# Designing a nanobody against a Zn-ribbon-containing protein from Bacteroidota

Target, a Zn-ribbon-containing, possibly RNA-binding protein from Bacteroidota (the sequence may be one domain of it): MKKEHTARRADTYTLKEAISELLNAYKLRGKFNETYLVASWSRIMGTAIANRTGRIYISNRKLFVQITSAPLKNELAMSKSKIIEILNREAREDVLDDVIFI

Starting binder, a nanobody: EVQLQESGGGLVQAGGSLRLSCAASGRTSSINVTGWFRQAPGKEREFVAEINLSINFTYYADSVKGRFTISRDNAKNTVYLQMNSLKPEDTAVYYCAAQDRSTGRYDYWGQGTQVTVSS

Here is the predicted structure of the unmutated complex.
């Protein structure tokens, strides 16, 4: 790669790293993404699922979602990987490793 | 905007089957959930089924679970409701509706199609 391109890439990655480190140092990045995902759940999953959702929170890179219908809970568990993919895409980064229906 | 057009309604004997279609046109990329609702005379509109197009997930009202199947043909921007083992109490006007992914609300509605199940 050319010197100018390498310098531009280094500057871009350094700024991104600096912003990420600032957010991590103040514990803000995790809470921002968690709050956003919780607020977005109803919009992403639709009305029927949202109306049957109780407590929802993120812990240790896992989204915990209380589903008040046992049959719905079992069916959602079969769609975990797609739900994780969509939620991470909405957050525009890999926030979640798993979704746990409780 | 988004326009929804239902088809496939009609008269059928109890125990029979019908397939409803909901064709979407316009800004169809804004739709993430498509559902079916029904309203019988003198009753409030009730939820029947929905499909989340983003995660390919389906959900059904208890009264139709096991008898009705919602599905999608991606190539045709069309959602189907296959109704089997029909009962007289399934008689209603069936509405197709779609949620805009920016609002998460059923903002778009079809005109409805009549389904009549005779005993």

## The site and the starting interface

Both chains are numbered sequentially from their first residue, so the nanobody numbers are not those of a standard antibody scheme. Each variant changes one or more binder residues in the running best, the strongest design so far by prediction. Structures and outcomes alike are computed, not measured: a structure prediction model's scoring of the interface decides whether a mutation counts as helpful or harmful.

The nanobody sits mainly on target helices, with G46 in a loop between them. In the starting model, binder CDR2 does much of the work. I55 lies against target M45, K82 and I86, while F57 fills a largely greasy area formed by I49, L72, E75 and L76. Y59 covers A48, R52 and L72 and hydrogen-bonds to R52. E50 rests on A48, and N52 hydrogen-bonds to the backbone of I44 and M45.

Around this core, binder N32 in CDR1 hydrogen-bonds to the backbone of R43. In CDR3, Q99 contacts G46 and T47 and hydrogen-bonds to T47, Y106 also touches T47, and the backbone of R101 bonds to R43. Two framework residues help: F47 against A48, and K65 in a salt bridge with E75.

## Variant 1: S102Y

Problem: S102 is a small polar residue in CDR3. What happens when S102Y puts a large aromatic ring there?

Solution: The mutation is predicted to be tolerated, with essentially no change, and the running best stays as it was. Serine only grazes target R43, and tyrosine does the same. The added ring probably finds little new surface to use.

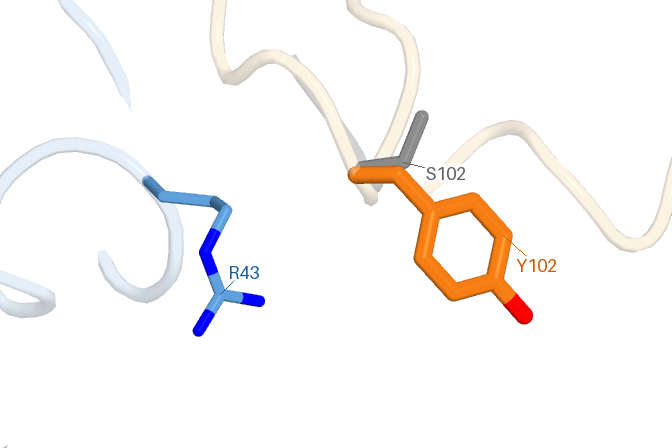
Close-up of S102Y near target R43, with the old side chain in gray, the new one in orange and the target's residues in blue. Here and below, any dashes link polar atoms that lie close in one sampled model; only those that persist from model to model count as bonds in the text.

## Variant 2: N52S/I55L/F57W

Problem: Three CDR2 positions change together. Can N52S/I55L/F57W keep the loop's mix of polar and greasy character?

Solution: The predicted effect is strongly negative, and the variant is set aside. The original residues supply backbone hydrogen bonds to I44 and M45 and broad greasy contact from M45 to I86. The model gives no reliable placement for the replacements, so their contacts cannot be read, nor can the loss be pinned on one of them.

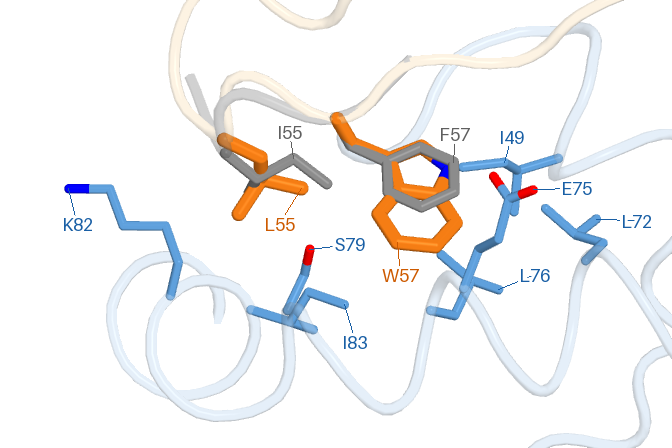
Close-up of F57W and I55L, laid onto the earlier design's pose, with target residues including I49, L72, L76, K82 and I83.

## Variant 3: E50N

Problem: E50 lies in CDR2. Does E50N, a shorter and uncharged polar side chain, serve as well?

Solution: This variant is much less likely to bind, by the model, and is not carried forward. Glutamate rests on target A48; for asparagine no dependable pose emerges. Lost reach or lost negative charge may matter, but the contacts cannot separate the two.

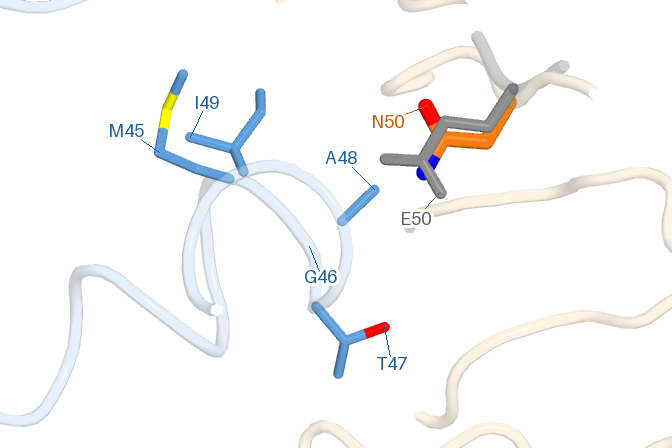
Close-up of E50N, with target residues M45, G46, T47, A48 and I49.

## Variant 4: N56D

Problem: N56 is also in CDR2. N56D keeps nearly the same size but adds a negative charge. Does that charge matter?

Solution: The mutation is predicted to be advantageous, a plain gain, and D56 enters the running best. Neither asparagine nor aspartate holds a lasting contact with the target, so contacts do not explain the result. A general attraction to the site's basic residues is one possible inference.

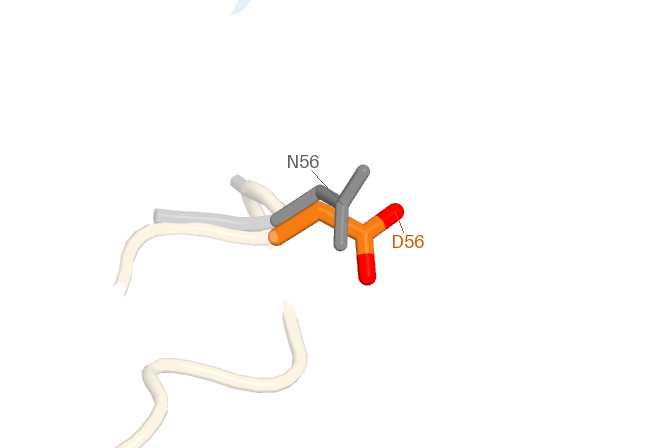
Close-up of N56D, where no target residue is close enough to be drawn.

## Variant 5: E50N with D56 present

Problem: The running best now carries D56. How does E50N behave in this background?

Solution: It is expected to reduce affinity severely, so E50 stays. Here glutamate both touches A48 and hydrogen-bonds to its backbone. With asparagine the model again finds no trustworthy arrangement, and the shorter side chain may simply fail to keep that hold.

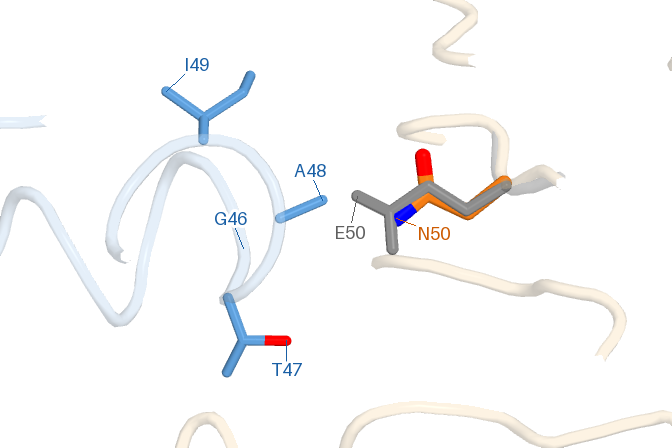
Close-up of E50N in the D56 background, with target residues G46, T47, A48 and I49.

## Variant 6: N52R

Problem: N52 is a compact polar residue in CDR2. Can N52R, long and positively charged, take its place?

Solution: A large predicted loss follows, and the running best is unchanged. Asparagine's hydrogen bonds to the backbone of I44 and M45 are its contribution, and no firm pose shows arginine replacing them. Its bulk, and its positive charge near target R43, are plausible reasons.

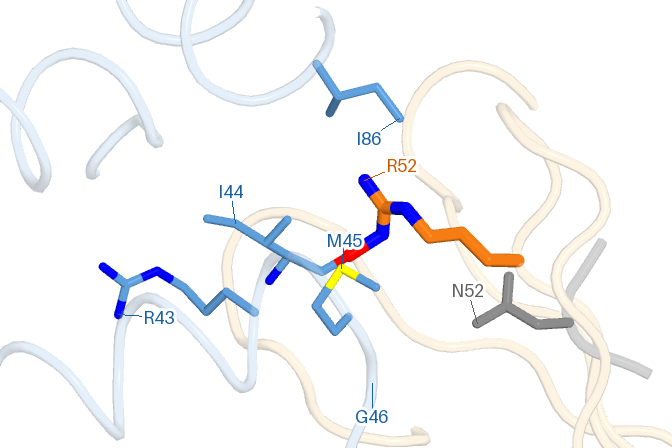
Close-up of N52R, with target residues R43, I44, M45, G46 and I86.

## Variant 7: S102T

Problem: Back in CDR3, S102T adds only a methyl group and keeps the hydroxyl. Is so small a change felt?

Solution: Hardly: predicted binding is about level, and the running best keeps S102. Both side chains make only slight contact with target R43. This fits a position at the edge of the interface, where little depends on the side chain.

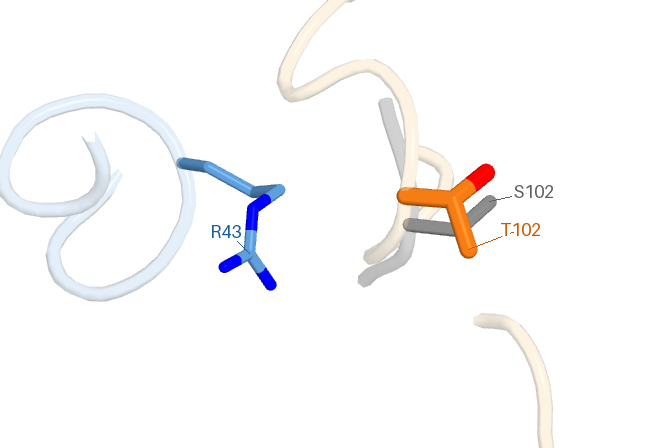
Close-up of S102T beside target R43.

## Variant 8: Y59N

Problem: Y59 sits at the end of CDR2. What if Y59N removes the aromatic ring but leaves a polar group?

Solution: The mutation is predicted to be highly damaging, and Y59 remains. Tyrosine covers A48, R52 and L72 while hydrogen-bonding to R52. Asparagine yields no confident placement; it is probably too small to cover the same surface.

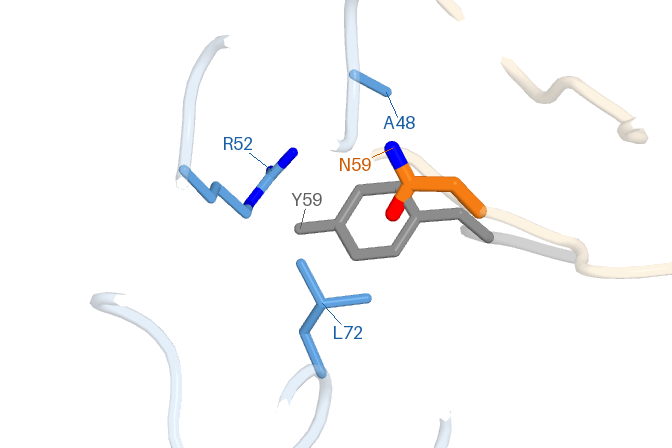
Close-up of Y59N, with target residues A48, R52 and L72.

## Variant 9: N32R/Q99R/G104A

Problem: N32R in CDR1 and Q99R in CDR3 add two positive charges, while G104A adds a methyl group in CDR3. Does the site accept the set?

Solution: By the model, binding becomes far less likely, and none of the three is kept. N32 had hydrogen-bonded to the backbone of R43 and I44, and Q99 to T47, while G104 made slight contact with R43 and T47. The variant's pose is too uncertain to read. Repulsion between the new arginines and target R43 is a reasonable suspicion, but the mutations are not separated.

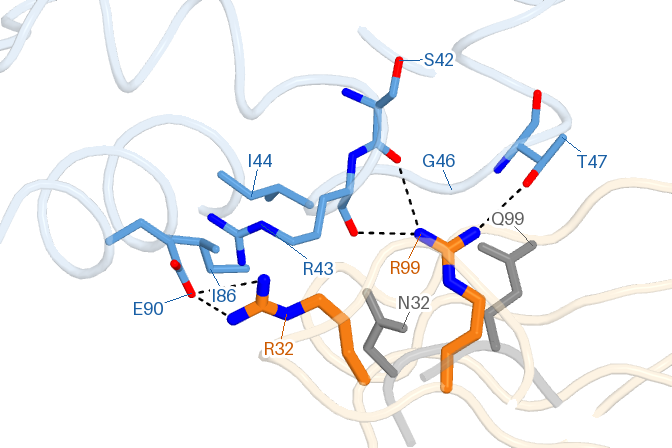
Close-up of Q99R and N32R, with target residues including R43, I44, T47, I86 and E90.

## Variant 10: Y59L

Problem: Y59L keeps a greasy side chain but drops both the ring and the hydroxyl. Is greasiness enough?

Solution: Not by this prediction: the effect is plainly negative, and Y59 is retained. Leucine only brushes A48 and L72, and the contact and hydrogen bond to R52 disappear. E50 also loses its hold on A48, while Q99 and G104 form new bonds to T47 that do not make up the difference. Tyrosine's size and polar tip together seem to suit this spot.

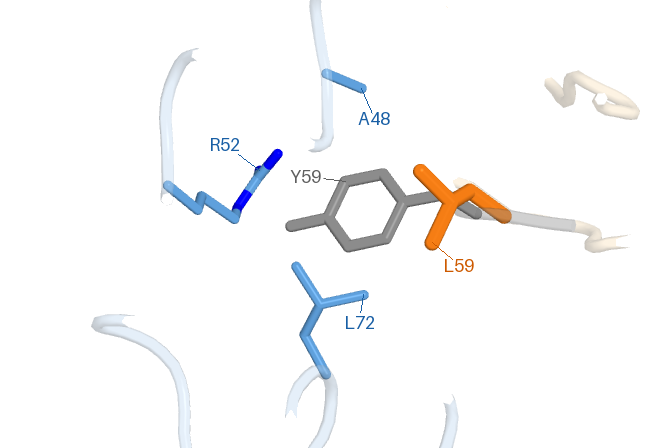
Close-up of Y59L, with target residues A48, R52 and L72.

## Variant 11: N32Y/Q99M/Y106N

Problem: N32Y brings an aromatic ring to CDR1, Q99M a greasy chain to CDR3, and Y106N a small polar group nearby. How does this exchange fare?

Solution: It is expected to reduce affinity sharply, and the running best stands. Y32 keeps no lasting contact where N32 had bonded to the backbone of R43 and I44. M99 lies against G46 and T47, and N106 gains a hydrogen bond to T47, but Y59 loses its bond to R52 and R101 its bond to R43. Lost polar pairing may outweigh the new contacts, though no single mutation can be blamed.

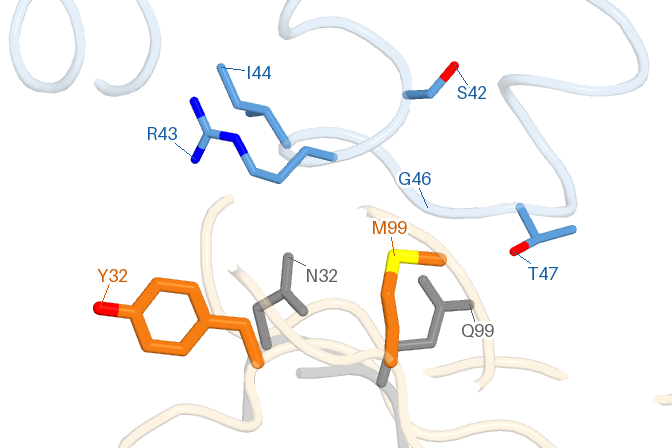
Close-up of Q99M and N32Y, with target residues S42, R43, I44, G46 and T47.

## Variant 12: S54E

Problem: S54 is a small CDR2 residue. What does S54E, longer and negatively charged, bring?

Solution: A plain predicted gain, so E54 joins D56 in the running best. Both serine and glutamate only skim target I86. Elsewhere F47 settles on A48, while E50 gives up its hydrogen bond there. Contacts explain little; the added negative charge may suit a site containing K82 and arginines.

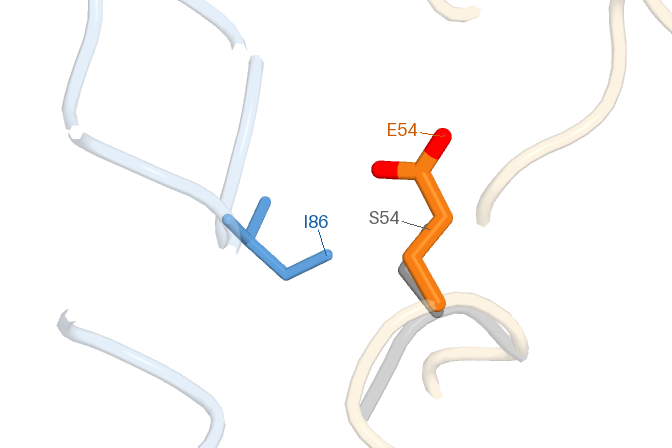
Close-up of S54E beside target I86.

## Variant 13: E50N with E54 and D56 present

Problem: CDR2 now has two added acids. Does E50N fare differently beside them?

Solution: The predicted loss is large, and E50 is kept. This time the change can be followed: asparagine makes only glancing contact with A48, N52 loses its bond to M45, and Q99 trades its bond to T47 for one to the backbone of R43. A shorter side chain at 50 seems to weaken the local fit.

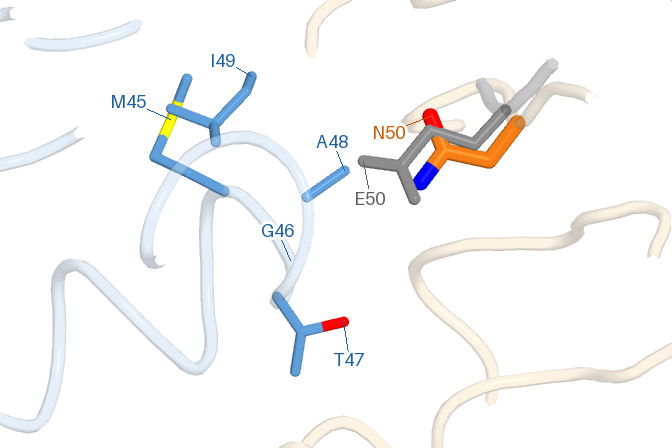
Close-up of E50N in the E54 and D56 background, with target residues M45, G46, T47, A48 and I49.

## Variant 14: N52S

Problem: N52S is small and still polar. Can serine do asparagine's job?

Solution: The model says no, by a wide margin, and N52 stays. Serine merely grazes I44 and M45, without the backbone hydrogen bonds. R101 also loses its bond to R43, and a new bond from E50 to A48 does not compensate. Serine is probably too short.

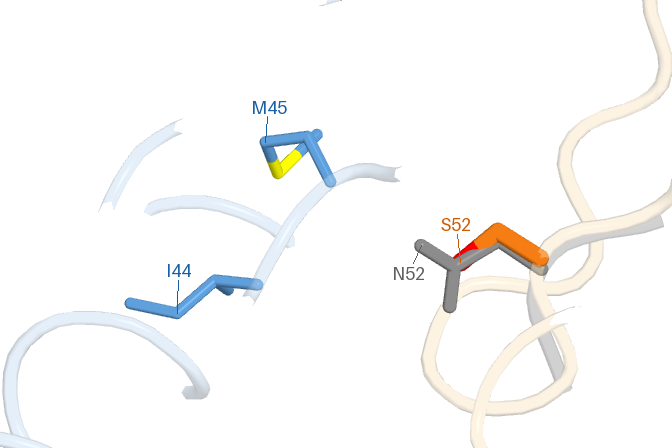
Close-up of N52S, with target residues I44 and M45.

## Variant 15: V33T/S102F/G104P

Problem: V33T makes a CDR1 residue more polar, while S102F and G104P put a ring and a rigid proline into CDR3. What is the combined effect?

Solution: The mutations together are predicted to be severely damaging, and none is adopted. V33's light touch on M45 and G46 shrinks to G46 alone, and F102 still only grazes R43. P104 actually gains contact with S42 and a backbone hydrogen bond to T47. The contacts therefore do not account for the loss; proline's rigidity is one possibility.

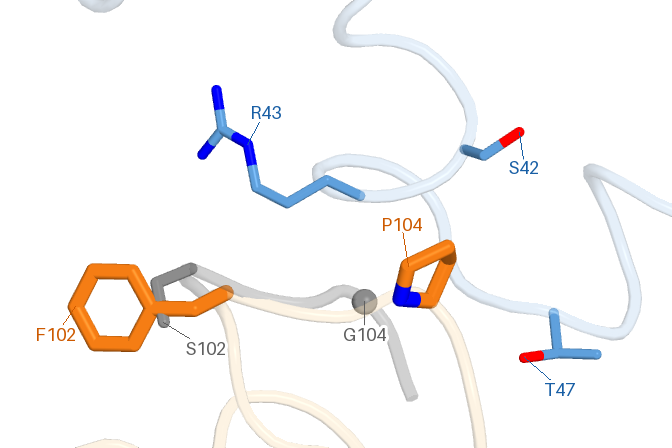
Close-up of G104P and S102F, with target residues S42, R43 and T47.

## Variant 16: E50N/Q99E/Y106I

Problem: E50N now comes with two CDR3 mutations: Q99E, which adds a negative charge, and Y106I, which swaps a ring for a smaller greasy chain. What does the trio do?

Solution: It is expected to enhance affinity plainly, and all three mutations enter the running best. N50 still only skims A48, and N52 again loses its bond to M45. But E99 touches both G46 and T47 and hydrogen-bonds to T47's side chain and backbone, while I55 gains a backbone bond to K82. I106 touches T47 as lightly as Y106 did. R101 now lies near the like-charged R43, a possible cost. E99's stronger hold may offset the weaker one at 50, but the mutations were not tested apart.

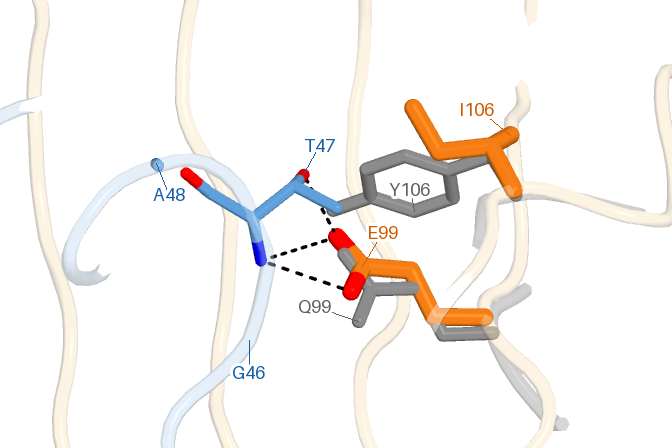
Close-up of Q99E and Y106I, with target residues G46, T47 and A48.

## Variant 17: N50E/D56G/E99Q

Problem: N50E and E99Q restore the starting residues at 50 and 99, while D56G removes a charge and a side chain. Does the design hold up?

Solution: The predicted effect is strongly negative, and the running best stands. E50 spreads only light contact over M45, G46, A48 and I49. Q99 gives up G46 and T47 for a bond to the backbone of R43, E54 loses I86, and I55 loses its backbone bond to K82. The lost CDR3 contacts are a likely part of the reason, but the mutations cannot be separated.

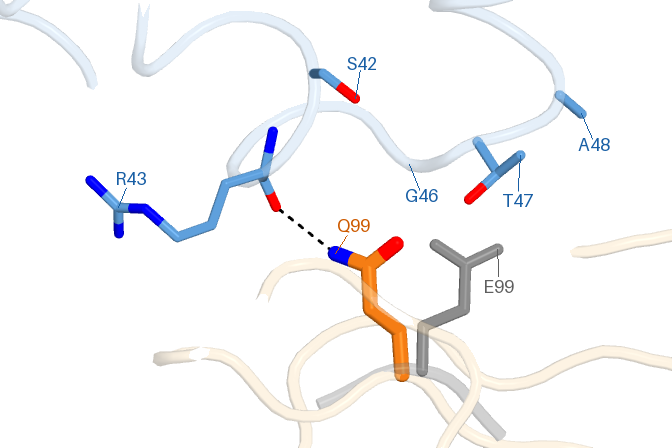
Close-up of E99Q, with target residues S42, R43, G46, T47 and A48.

## The final design

The last running best carries E50N, S54E, N56D, Q99E and Y106I, and is predicted to bind far better than the start: EVQLQESGGGLVQAGGSLRLSCAASGRTSSINVTGWFRQAPGKEREFVANINLEIDFTYYADSVKGRFTISRDNAKNTVYLQMNSLKPEDTAVYYCAAEDRSTGRIDYWGQGTQVTVSS

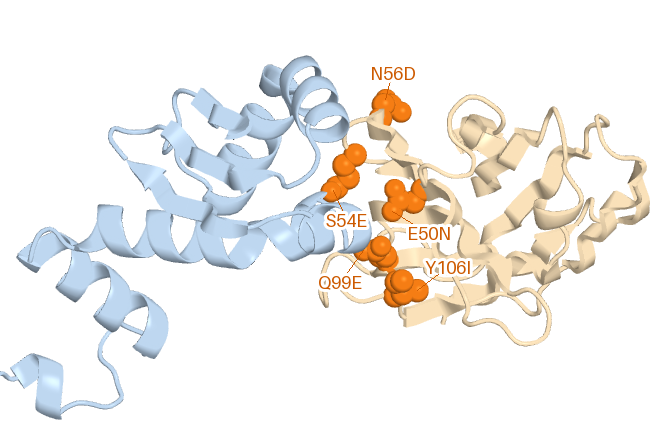
The whole final complex, with the target in pale blue, the binder in pale orange and the side chains that differ from the start as orange spheres.

## What this target wants from a binder

The predictions favor a CDR2 that combines greasy contact with precise polar contact. Position 59 wants tyrosine: both asparagine and leucine cost predicted binding, leucine less so. Position 52 wants asparagine, bonded to the target backbone around I44; serine and arginine each fail there alone. I55 and F57 cover the greasy surface from M45 to L76 and I86, and are best kept, though they were changed only together with N52.

Acids are favored at 54 and 56, where each gave a predicted gain alone, perhaps through the site's positive charge more than through direct contact. Positions 50 and 99 are best considered together. Asparagine at 50 is predicted to be damaging beside Q99, yet it belongs to the final design beside E99 and I106. Glutamate at 99 is promising for its hold on G46 and T47, but was never tested alone.

N32 appears useful for its bonds to the backbone of R43 and I44, although it was changed only in combinations. Position 102 tolerates tyrosine or threonine and offers little to gain. The predictions advise against extra positive charge near R43, short replacements at 52 and 59, and loss of the acid at 99 once N50 is in place. Proline at 104 also calls for caution, since it appeared only in a damaging combination.